The starting design was a 65-residue minibinder that laid two helices against a mostly helical face of a Streptomyces GPP34 family phosphoprotein. No binding was tested in the lab: the structures and outcomes here were all computed.

Target sequence: MSEPRSSTSPRILGIYLNDHLAGATAGTQLARRTAREHRQAPFGGDLEDLAVQIMEDRQALLTVMADLEVPVRRYKVYGGWLGEKAGRLKPNGRLRRRSGLSTVLELESLRIGVEGKALLWHSLLAAAGEDPRLDPDRLTELLDRARRQRATLASLHETAATTMFSPGRTEPREAVVGT

Starting binder: SFEELKNYLYRLMVRLKKEFKEFAKEELEQMKENGASEEALKDSEATAEIFIRILSAIIEIIKNA

Backbone model:
Amino acid sequence: MSEPRSSTSPRILGIYLNDHLAGATAGTQLARRTAREHRQAPFGGDLEDLAVQIMEDRQALLTVMADLEVPVRRYKVYGGWLGEKAGRLKPNGRLRRRSGLSTVLELESLRIGVEGKALLWHSLLAAAGEDPRLDPDRLTELLDRARRQRATLASLHETAATTMFSPGRTEPREAVVGT
Amino acid sequence: SFEELKNYLYRLMVRLKKEFKEFAKEELEQMKENGASEEALKDSEATAEIFIRILSAIIEIIKNA
């Protein structure tokens, strides 16, 4: 029994890429909504820039999939979209949870998505040594961009968390002060 | 009340279905611009239609509750 090249198998890679595409679809929707909800905030421009970059990175993944002749599984794209919308309905309670906490949680979700994207680019870069259809210079650029996006999100998260705990901007709570 | 919750869920699901249709239409337009095959376009349309039918069924269940 010969050891197949199943570690670079088109079927295994297709599953991997389509799972990331589902995540990228959800992440693009979250980024666009987060930017729209905070257009008037001091960091609104940073969020708009991130949303554009995240959309461009999803498009870059689609281009990689086309170059590798990996078909897109549309039910995962549509499922990713619906998953993002359903997550909004449950975790935030919807009842009155649109606050500084909502912003912090949205930024955390975006950071998780960007970290997953960085792992995707890193995995493809590792595979580029065996597959000439993968461009290692482009993948390195995409990886570097994902790392900068993570740094931007970390900075925005710090700002959002500081604002959430600022006594001058929210009704003081006894637990925040006296414990 | 039950009627208020039912009306809220109904409106929410109707909006979700509308937004999904818009998303699916945008995806099809992007596929056409990128030169997707007729088979890929038909698959995307058929898949979106299944999701739309599921959303429509949920809306009907809420309406008749």
């Amino acid at each position: 029994m010969s050891e197949p090249r199943s570690s670079t198998s088109p079927r295994i890679l297709g599953i991997y890429l389509n799972d990331h595409l589902a995540g990228a679809t959800a992440g693009t929707q979250l980024a666009r909504r987060t930017a729209r909800e905070h257009r008037q905030a001091p960091f609104g421009g940073d969020l708009e820039d991130l949303a554009v970059q995240i959309m461009e990175d999803r498009q870059a993944l689609l281009t990689v999939m086309a170059d590798l002749e990996v078909p897109v599984r549309r039910y995962k794209v549509y499922g990713g979209w619906l998953g993002e919308k359903a997550g909004r309905l449950k975790p935030n309670g919807r009842l009155r949870r649109r606050s500084g906490l909502s912003t912090v949680l949205e930024l955390e979700s975006l950071r998780i998505g960007v970290e997953g994207k960085a792992l995707l680019w890193h995995s493809l870069l590792a595979a580029a040594g065996e597959d000439p259809r993968l461009d290692p210079d482009r993948l390195t650029e995409l990886l570097d961009r994902a790392r900068r996006q993570r740094a931007t999100l970390a900075s925005l998260h710090e700002t959002a968390a500081t604002t959430m705990f600022s006594p001058g901007r929210t009704e003081p709570r006894e637990a925040v002060v006296g414990t | 009340s039950f009627e208020e919750l039912k009306n809220y869920l109904y409106r929410l699901m109707v909006r979700l279905k509308k937004e999904f249709k818009e998303f699916a239409k945008e995806e099809l337009e992007q596929m056409k611009e990128n030169g997707a095959s007729e088979e890929a376009l038909k698959d995307s349309e058929a898949t979106a239609e299944i999701f739309i039918r599921i959303l429509s069924a949920i809306i009907e269940i809420i309406k008749n509750a």

The binder's first helix ran from the target's Leu89, past Trp81 and Tyr78, to Arg58 and Gln59. Its second helix covered the target's Arg74, Tyr75, Tyr78, Gly79 and Leu82. This design served as the first lead.

L16G+F20N changed binder Leu16, which lay against the target's Trp81, Leu82 and Lys85, and binder Phe20, which met target Tyr78 and Trp81. Predicted binding was severely impaired. The variant had no reliable placement, probably because glycine and asparagine offer little to cover those aromatic rings, and glycine also destabilizes helices.

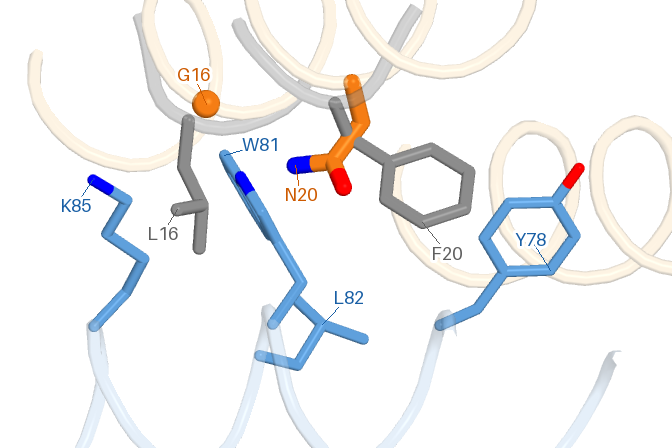
L16G+F20N laid onto the earlier design's pose, with old side chains gray, new ones orange, and target Tyr78, Trp81, Leu82 and Lys85 blue. The close-ups each come from a single predicted structure, whose polar contacts are dashed; the text follows the consensus of the predictions, so the two can differ.

L16I+N34M replaced the same leucine along with binder Asn34, which grazed the target's Gln59. This design was predicted to bind tighter and became the current lead. Ile16 touched only target Trp81, but Met34 reached target Leu62, and binder Gln30 settled against target Gln59. Methionine's long nonpolar chain may have extended the interface, though neither replacement was tried alone.

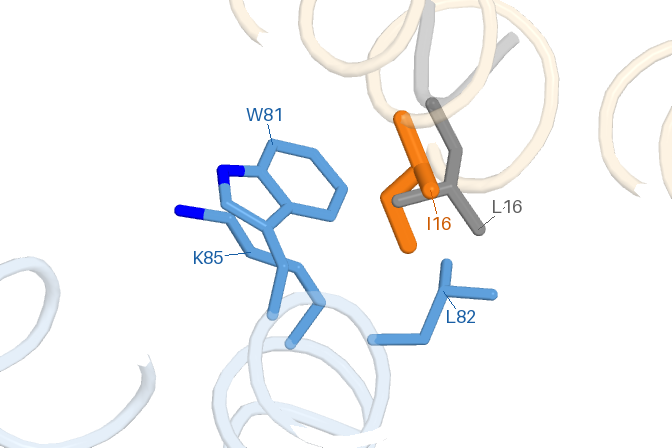
L16I beside target Trp81, Leu82 and Lys85.

L12I+E26D altered binder Leu12, which rested on the target's Leu89, and Glu26, which brushed target Arg32. The resulting binder was expected to grip about as firmly as the current lead, which stayed in place. Ile12 kept the leucine contact, while the shorter Asp26 had no lasting partner. A similar nonpolar side chain and the loss of a marginal contact apparently mattered little.

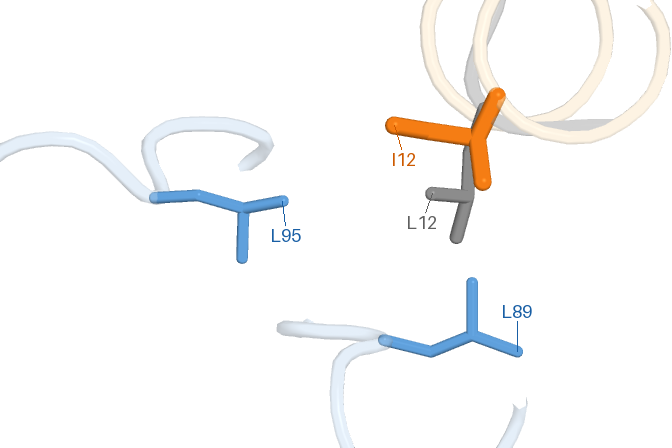
L12I beside target Leu89 and Leu95.

A24Y+E27Y put tyrosines at binder Ala24, which sat against the target's Tyr78, and Glu27, which formed salt bridges with target Arg58 and Arg74. The pair appeared highly detrimental to predicted binding, and no dependable pose emerged. Tyrosine may have been too bulky for the alanine's space, and it could not supply the glutamate's negative charge.

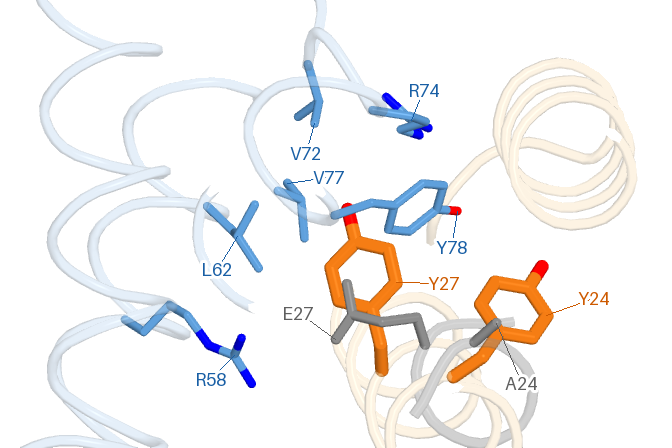
A24Y+E27Y among target Arg58, Leu62, Val72, Arg74, Val77 and Tyr78.

Y8F+I16L changed binder Tyr8, which skimmed the target's Leu89 and Lys90, and returned Ile16, next to target Trp81, to leucine. Afterwards, the binder was predicted to bind more loosely. Phe8 met target Gly93 and Leu16 regained target Leu82 and Lys85, while binder Gln30 fitted less closely against target Gln59. These contacts did not clearly explain the decline.

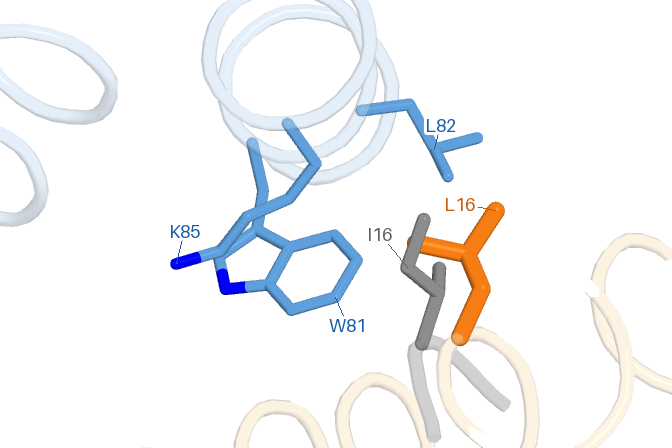
I16L beside target Trp81, Leu82 and Lys85.

F20K+M31W replaced binder Phe20, on the target's Tyr78 and Trp81, and Met31, on target Arg74. Modelled binding was badly impaired, and the binder adopted a different pose. Lys20 retained only target Trp81, while Trp31 lay against target Thr28, Arg32, Ala51, Val52 and Met55. A charge in the aromatic cluster, the bulk of tryptophan, or both may have upset the original fit.

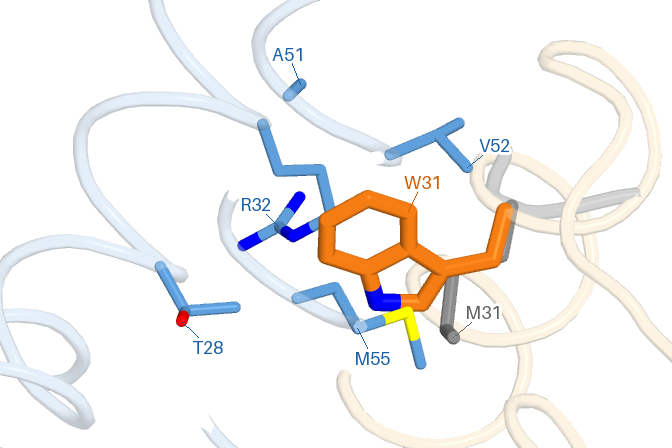
M31W near target Thr28, Arg32, Ala51, Val52 and Met55, with the old binder laid onto the new pose.

E19W+S44Y involved two polar binder residues. In the current lead, Glu19 touched the target's Trp81 and paired with its Lys85 and Arg88, while Ser44 touched target Arg74 and hydrogen-bonded to Tyr78. The prediction was for much looser binding. Trp19 kept its neighbors without the salt bridges, and Tyr44 lost the hydrogen bond. Although binder Phe23 gained target Gln29, binder Glu27 and Met31 lost target Arg74, and binder Thr47 lost target Tyr75, suggesting that the added bulk pushed this region apart.

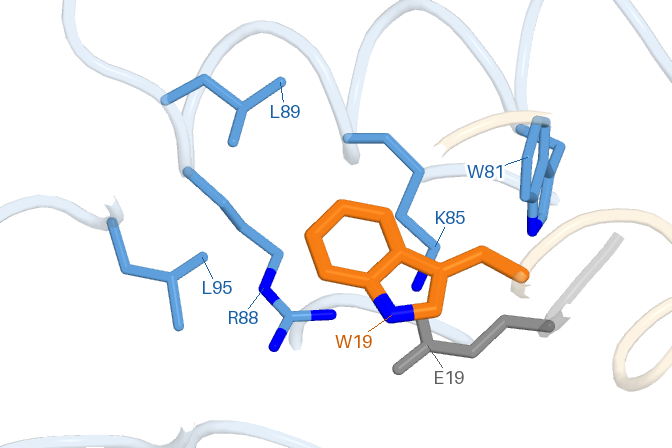
E19W among target Trp81, Lys85, Arg88, Leu89 and Leu95.

R15K+F23M changed binder Arg15, close to the target's similarly charged Arg88, and Phe23, nestled among target Thr25, Val77, Tyr78 and Trp81. This yielded a binder expected to grip far less firmly. Lys15 made no sustained contact, and Met23 kept only the two aromatics. Binder Phe20 gained target Leu82, while binder Gln30 loosened against target Gln59. A flexible methionine probably filled the hollow less well than a ring.

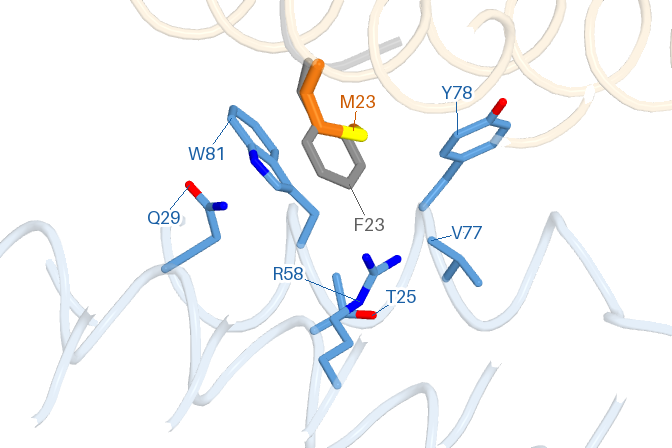
F23M among target Thr25, Gln29, Arg58, Val77, Tyr78 and Trp81.

I16E+D43S replaced binder Ile16, against the target's Trp81, and Asp43, which had no regular target partner. In the model, this was very harmful to binding. Glu16 formed a salt bridge with target Arg88 but left Trp81, Ser43 stayed unengaged, and binder Gln30 again eased away from target Gln59. An exposed ion pair was probably a poor trade for nonpolar cover on the tryptophan.

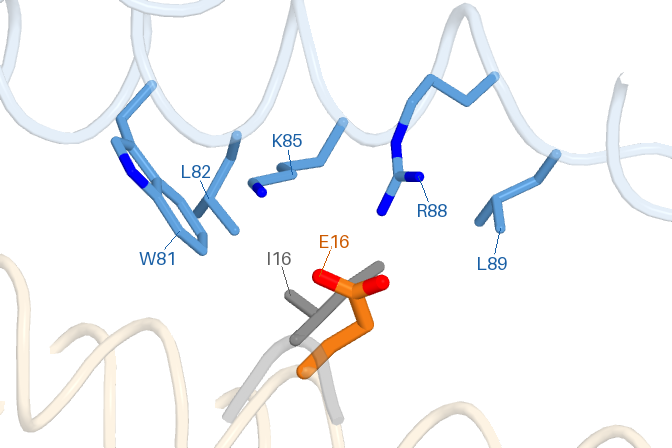
I16E among target Trp81, Leu82, Lys85, Arg88 and Leu89.

F20Y+D43N added a hydroxyl to binder Phe20, beside the target's Tyr78 and Trp81, and neutralized the unpartnered binder Asp43. Predicted binding became much looser. Tyr20 kept both aromatic contacts and added target Leu82, and Asn43 found no partner, so the contacts did not account for the drop. Burying a hydroxyl among nonpolar groups was one possible cost.

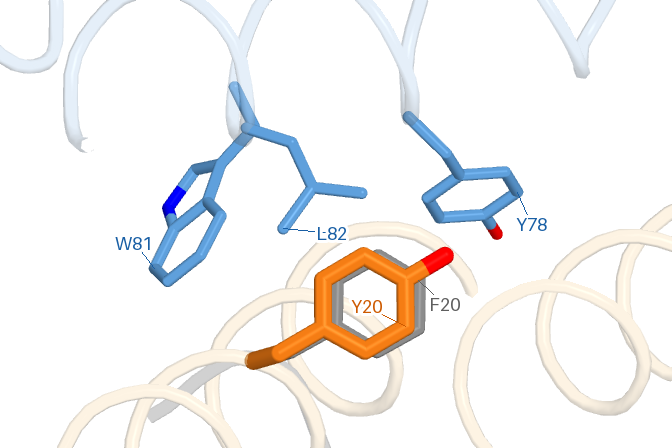
F20Y beside target Tyr78, Trp81 and Leu82.

I16Q+F23A altered binder Ile16, on the target's Trp81, and Phe23, which spanned target Thr25, Val77, Tyr78 and Trp81. Computed binding was greatly impaired, with no trustworthy pose. A polar glutamine and a tiny alanine probably left too much of this nonpolar surface uncovered.

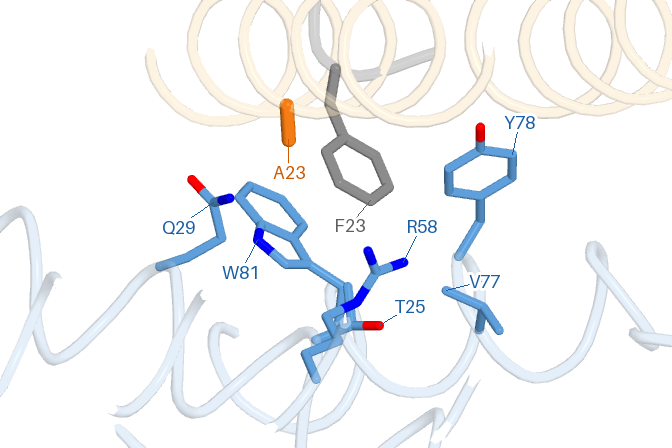
F23A with target Thr25, Gln29, Arg58, Val77, Tyr78 and Trp81.

L9A+F23N shortened binder Leu9, which had no consistent target contact, and put an amide in Phe23's hollow beside the target's Trp81. The design was predicted to bind far more weakly than the current lead. Ala9 grazed target Leu89 and binder Phe20 gained target Leu82. Asn23 touched and hydrogen-bonded to target Trp81 but lost its other neighbors, and that bond seemed unable to replace the ring's broad contact.

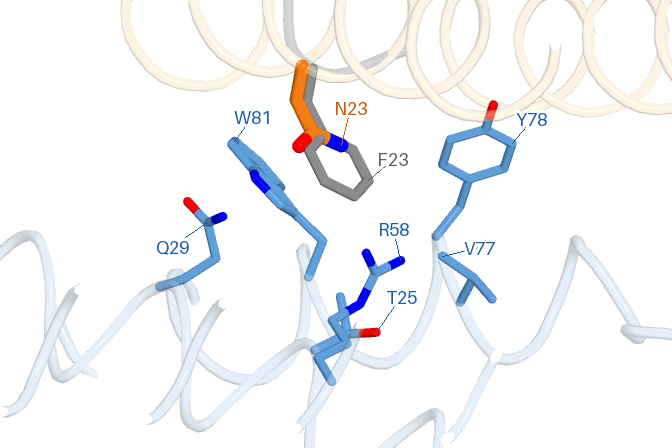
F23N among target Thr25, Gln29, Arg58, Val77, Tyr78 and Trp81.

F23E+S44G replaced the same binder phenylalanine together with Ser44, the hydrogen-bond partner of the target's Tyr78. This gave a binder with a much weaker predicted grip and no well-defined position. Glutamate would put a charge in a largely nonpolar hollow, while glycine would remove the hydroxyl and could loosen the second helix.

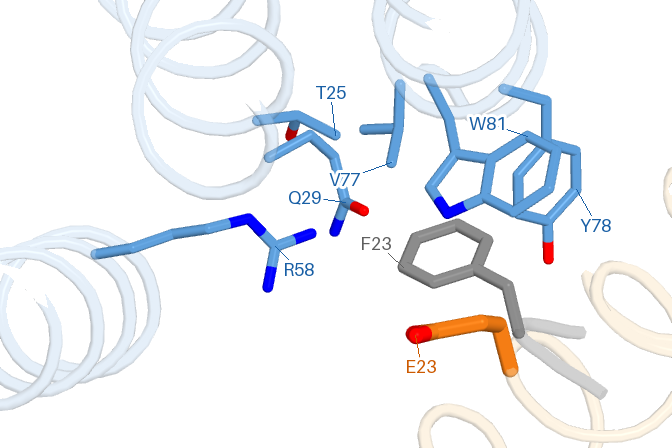
F23E with target Thr25, Gln29, Arg58, Val77, Tyr78 and Trp81.

M31L+T47V changed binder Met31, against the target's Arg74, and Thr47, against target Arg74, Tyr75 and Tyr78. The pair appeared detrimental to modelled binding. Both new residues kept those partners, and binder Ser44 gained a backbone hydrogen bond with target Tyr78. The contacts offered no explanation, though methionine's flexibility or threonine's hydroxyl may have suited this partly polar surface.

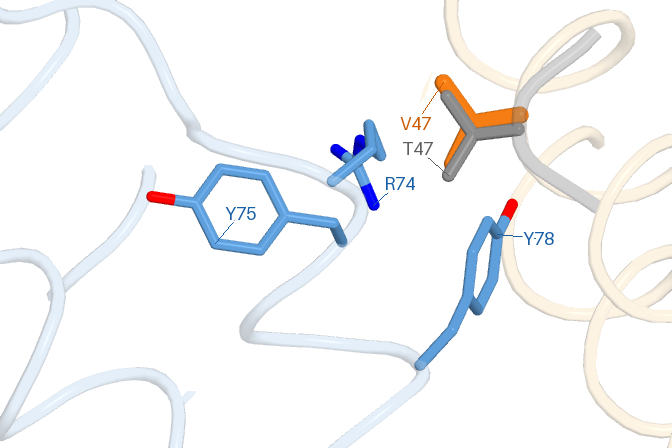
T47V beside target Arg74, Tyr75 and Tyr78.

A24G+E27L trimmed binder Ala24, next to the target's Tyr78, and replaced Glu27, paired with target Arg58 and Arg74. After these replacements, the binder was expected to bind far more loosely and could not be placed reliably. Leucine, like tyrosine earlier, offered the arginines no countercharge, and glycine may have weakened the helix.

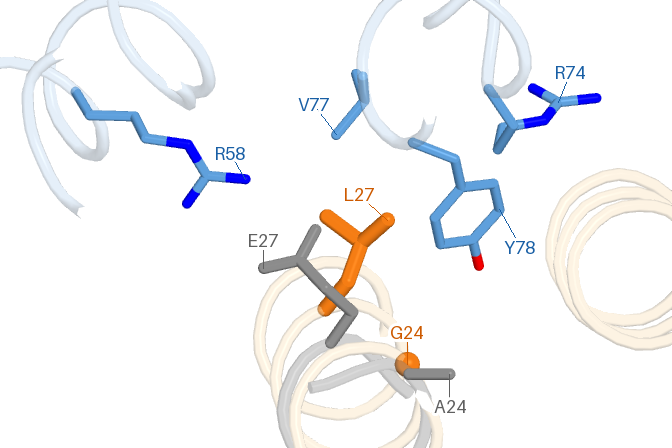
A24G+E27L among target Arg58, Arg74, Val77 and Tyr78.

Y8W+S44D changed binder Tyr8, in light contact with the target's Leu89 and Lys90, and Ser44, which touched target Arg74 and hydrogen-bonded to Tyr78. Predicted binding improved, making this the current lead. Trp8 rested against target Leu89, and Asp44 kept the serine's interactions while also pressing against target Tyr78. Either the larger ring or a compact acid near the arginine could have helped, although Asp44 showed no salt bridge.

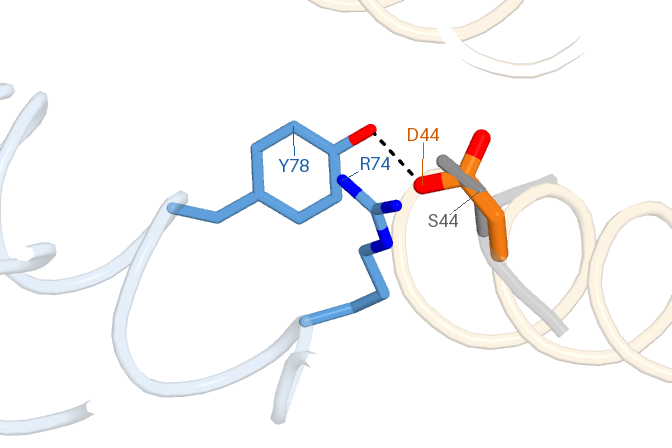
S44D beside target Arg74 and Tyr78.

That design was the best overall. It carried Y8W+L16I+N34M+S44D and was predicted to bind far better than the start, with a confidently modelled interface.

Final binder: SFEELKNWLYRLMVRIKKEFKEFAKEELEQMKEMGASEEALKDDEATAEIFIRILSAIIEIIKNA

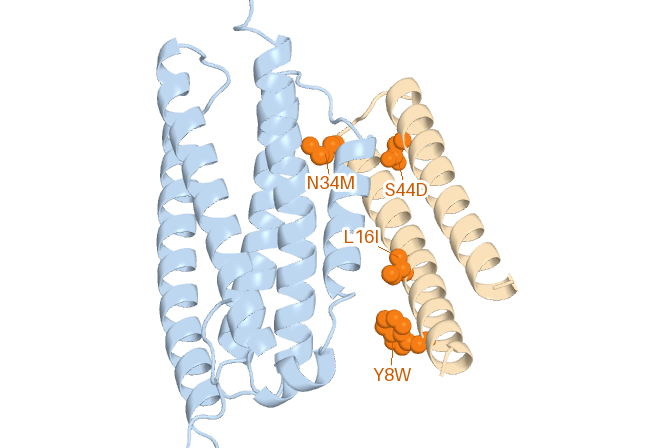
The whole final complex, with the target pale blue, the binder pale orange, and side chains that differ from the start as orange spheres.

Because replacements came in pairs, the preferences at single positions remain inferences. The predictions favor nonpolar cover over the target's Tyr78 and Trp81: phenylalanine at binder positions 20 and 23, isoleucine at 16 and a small alanine at 24. Around that center, they favor binder Glu19 facing target Lys85 and Arg88, binder Glu27 facing target Arg58 and Arg74, and a compact hydrogen-bonding residue such as aspartate at binder position 44. Binder Met31 and Thr47 are best retained, while the untested Ala48, Phe51 and Leu55 complete the second helix's contact surface.

At the edges, the predictions favor binder Trp8, with leucine or isoleucine at 12, against target Leu89, and binder Met34 against target Leu62. They disfavor polar or charged side chains at binder positions 16, 20 and 23, glycine in the contacting helices, bulky rings at 24, 31 or 44, and the loss of either salt-bridging glutamate.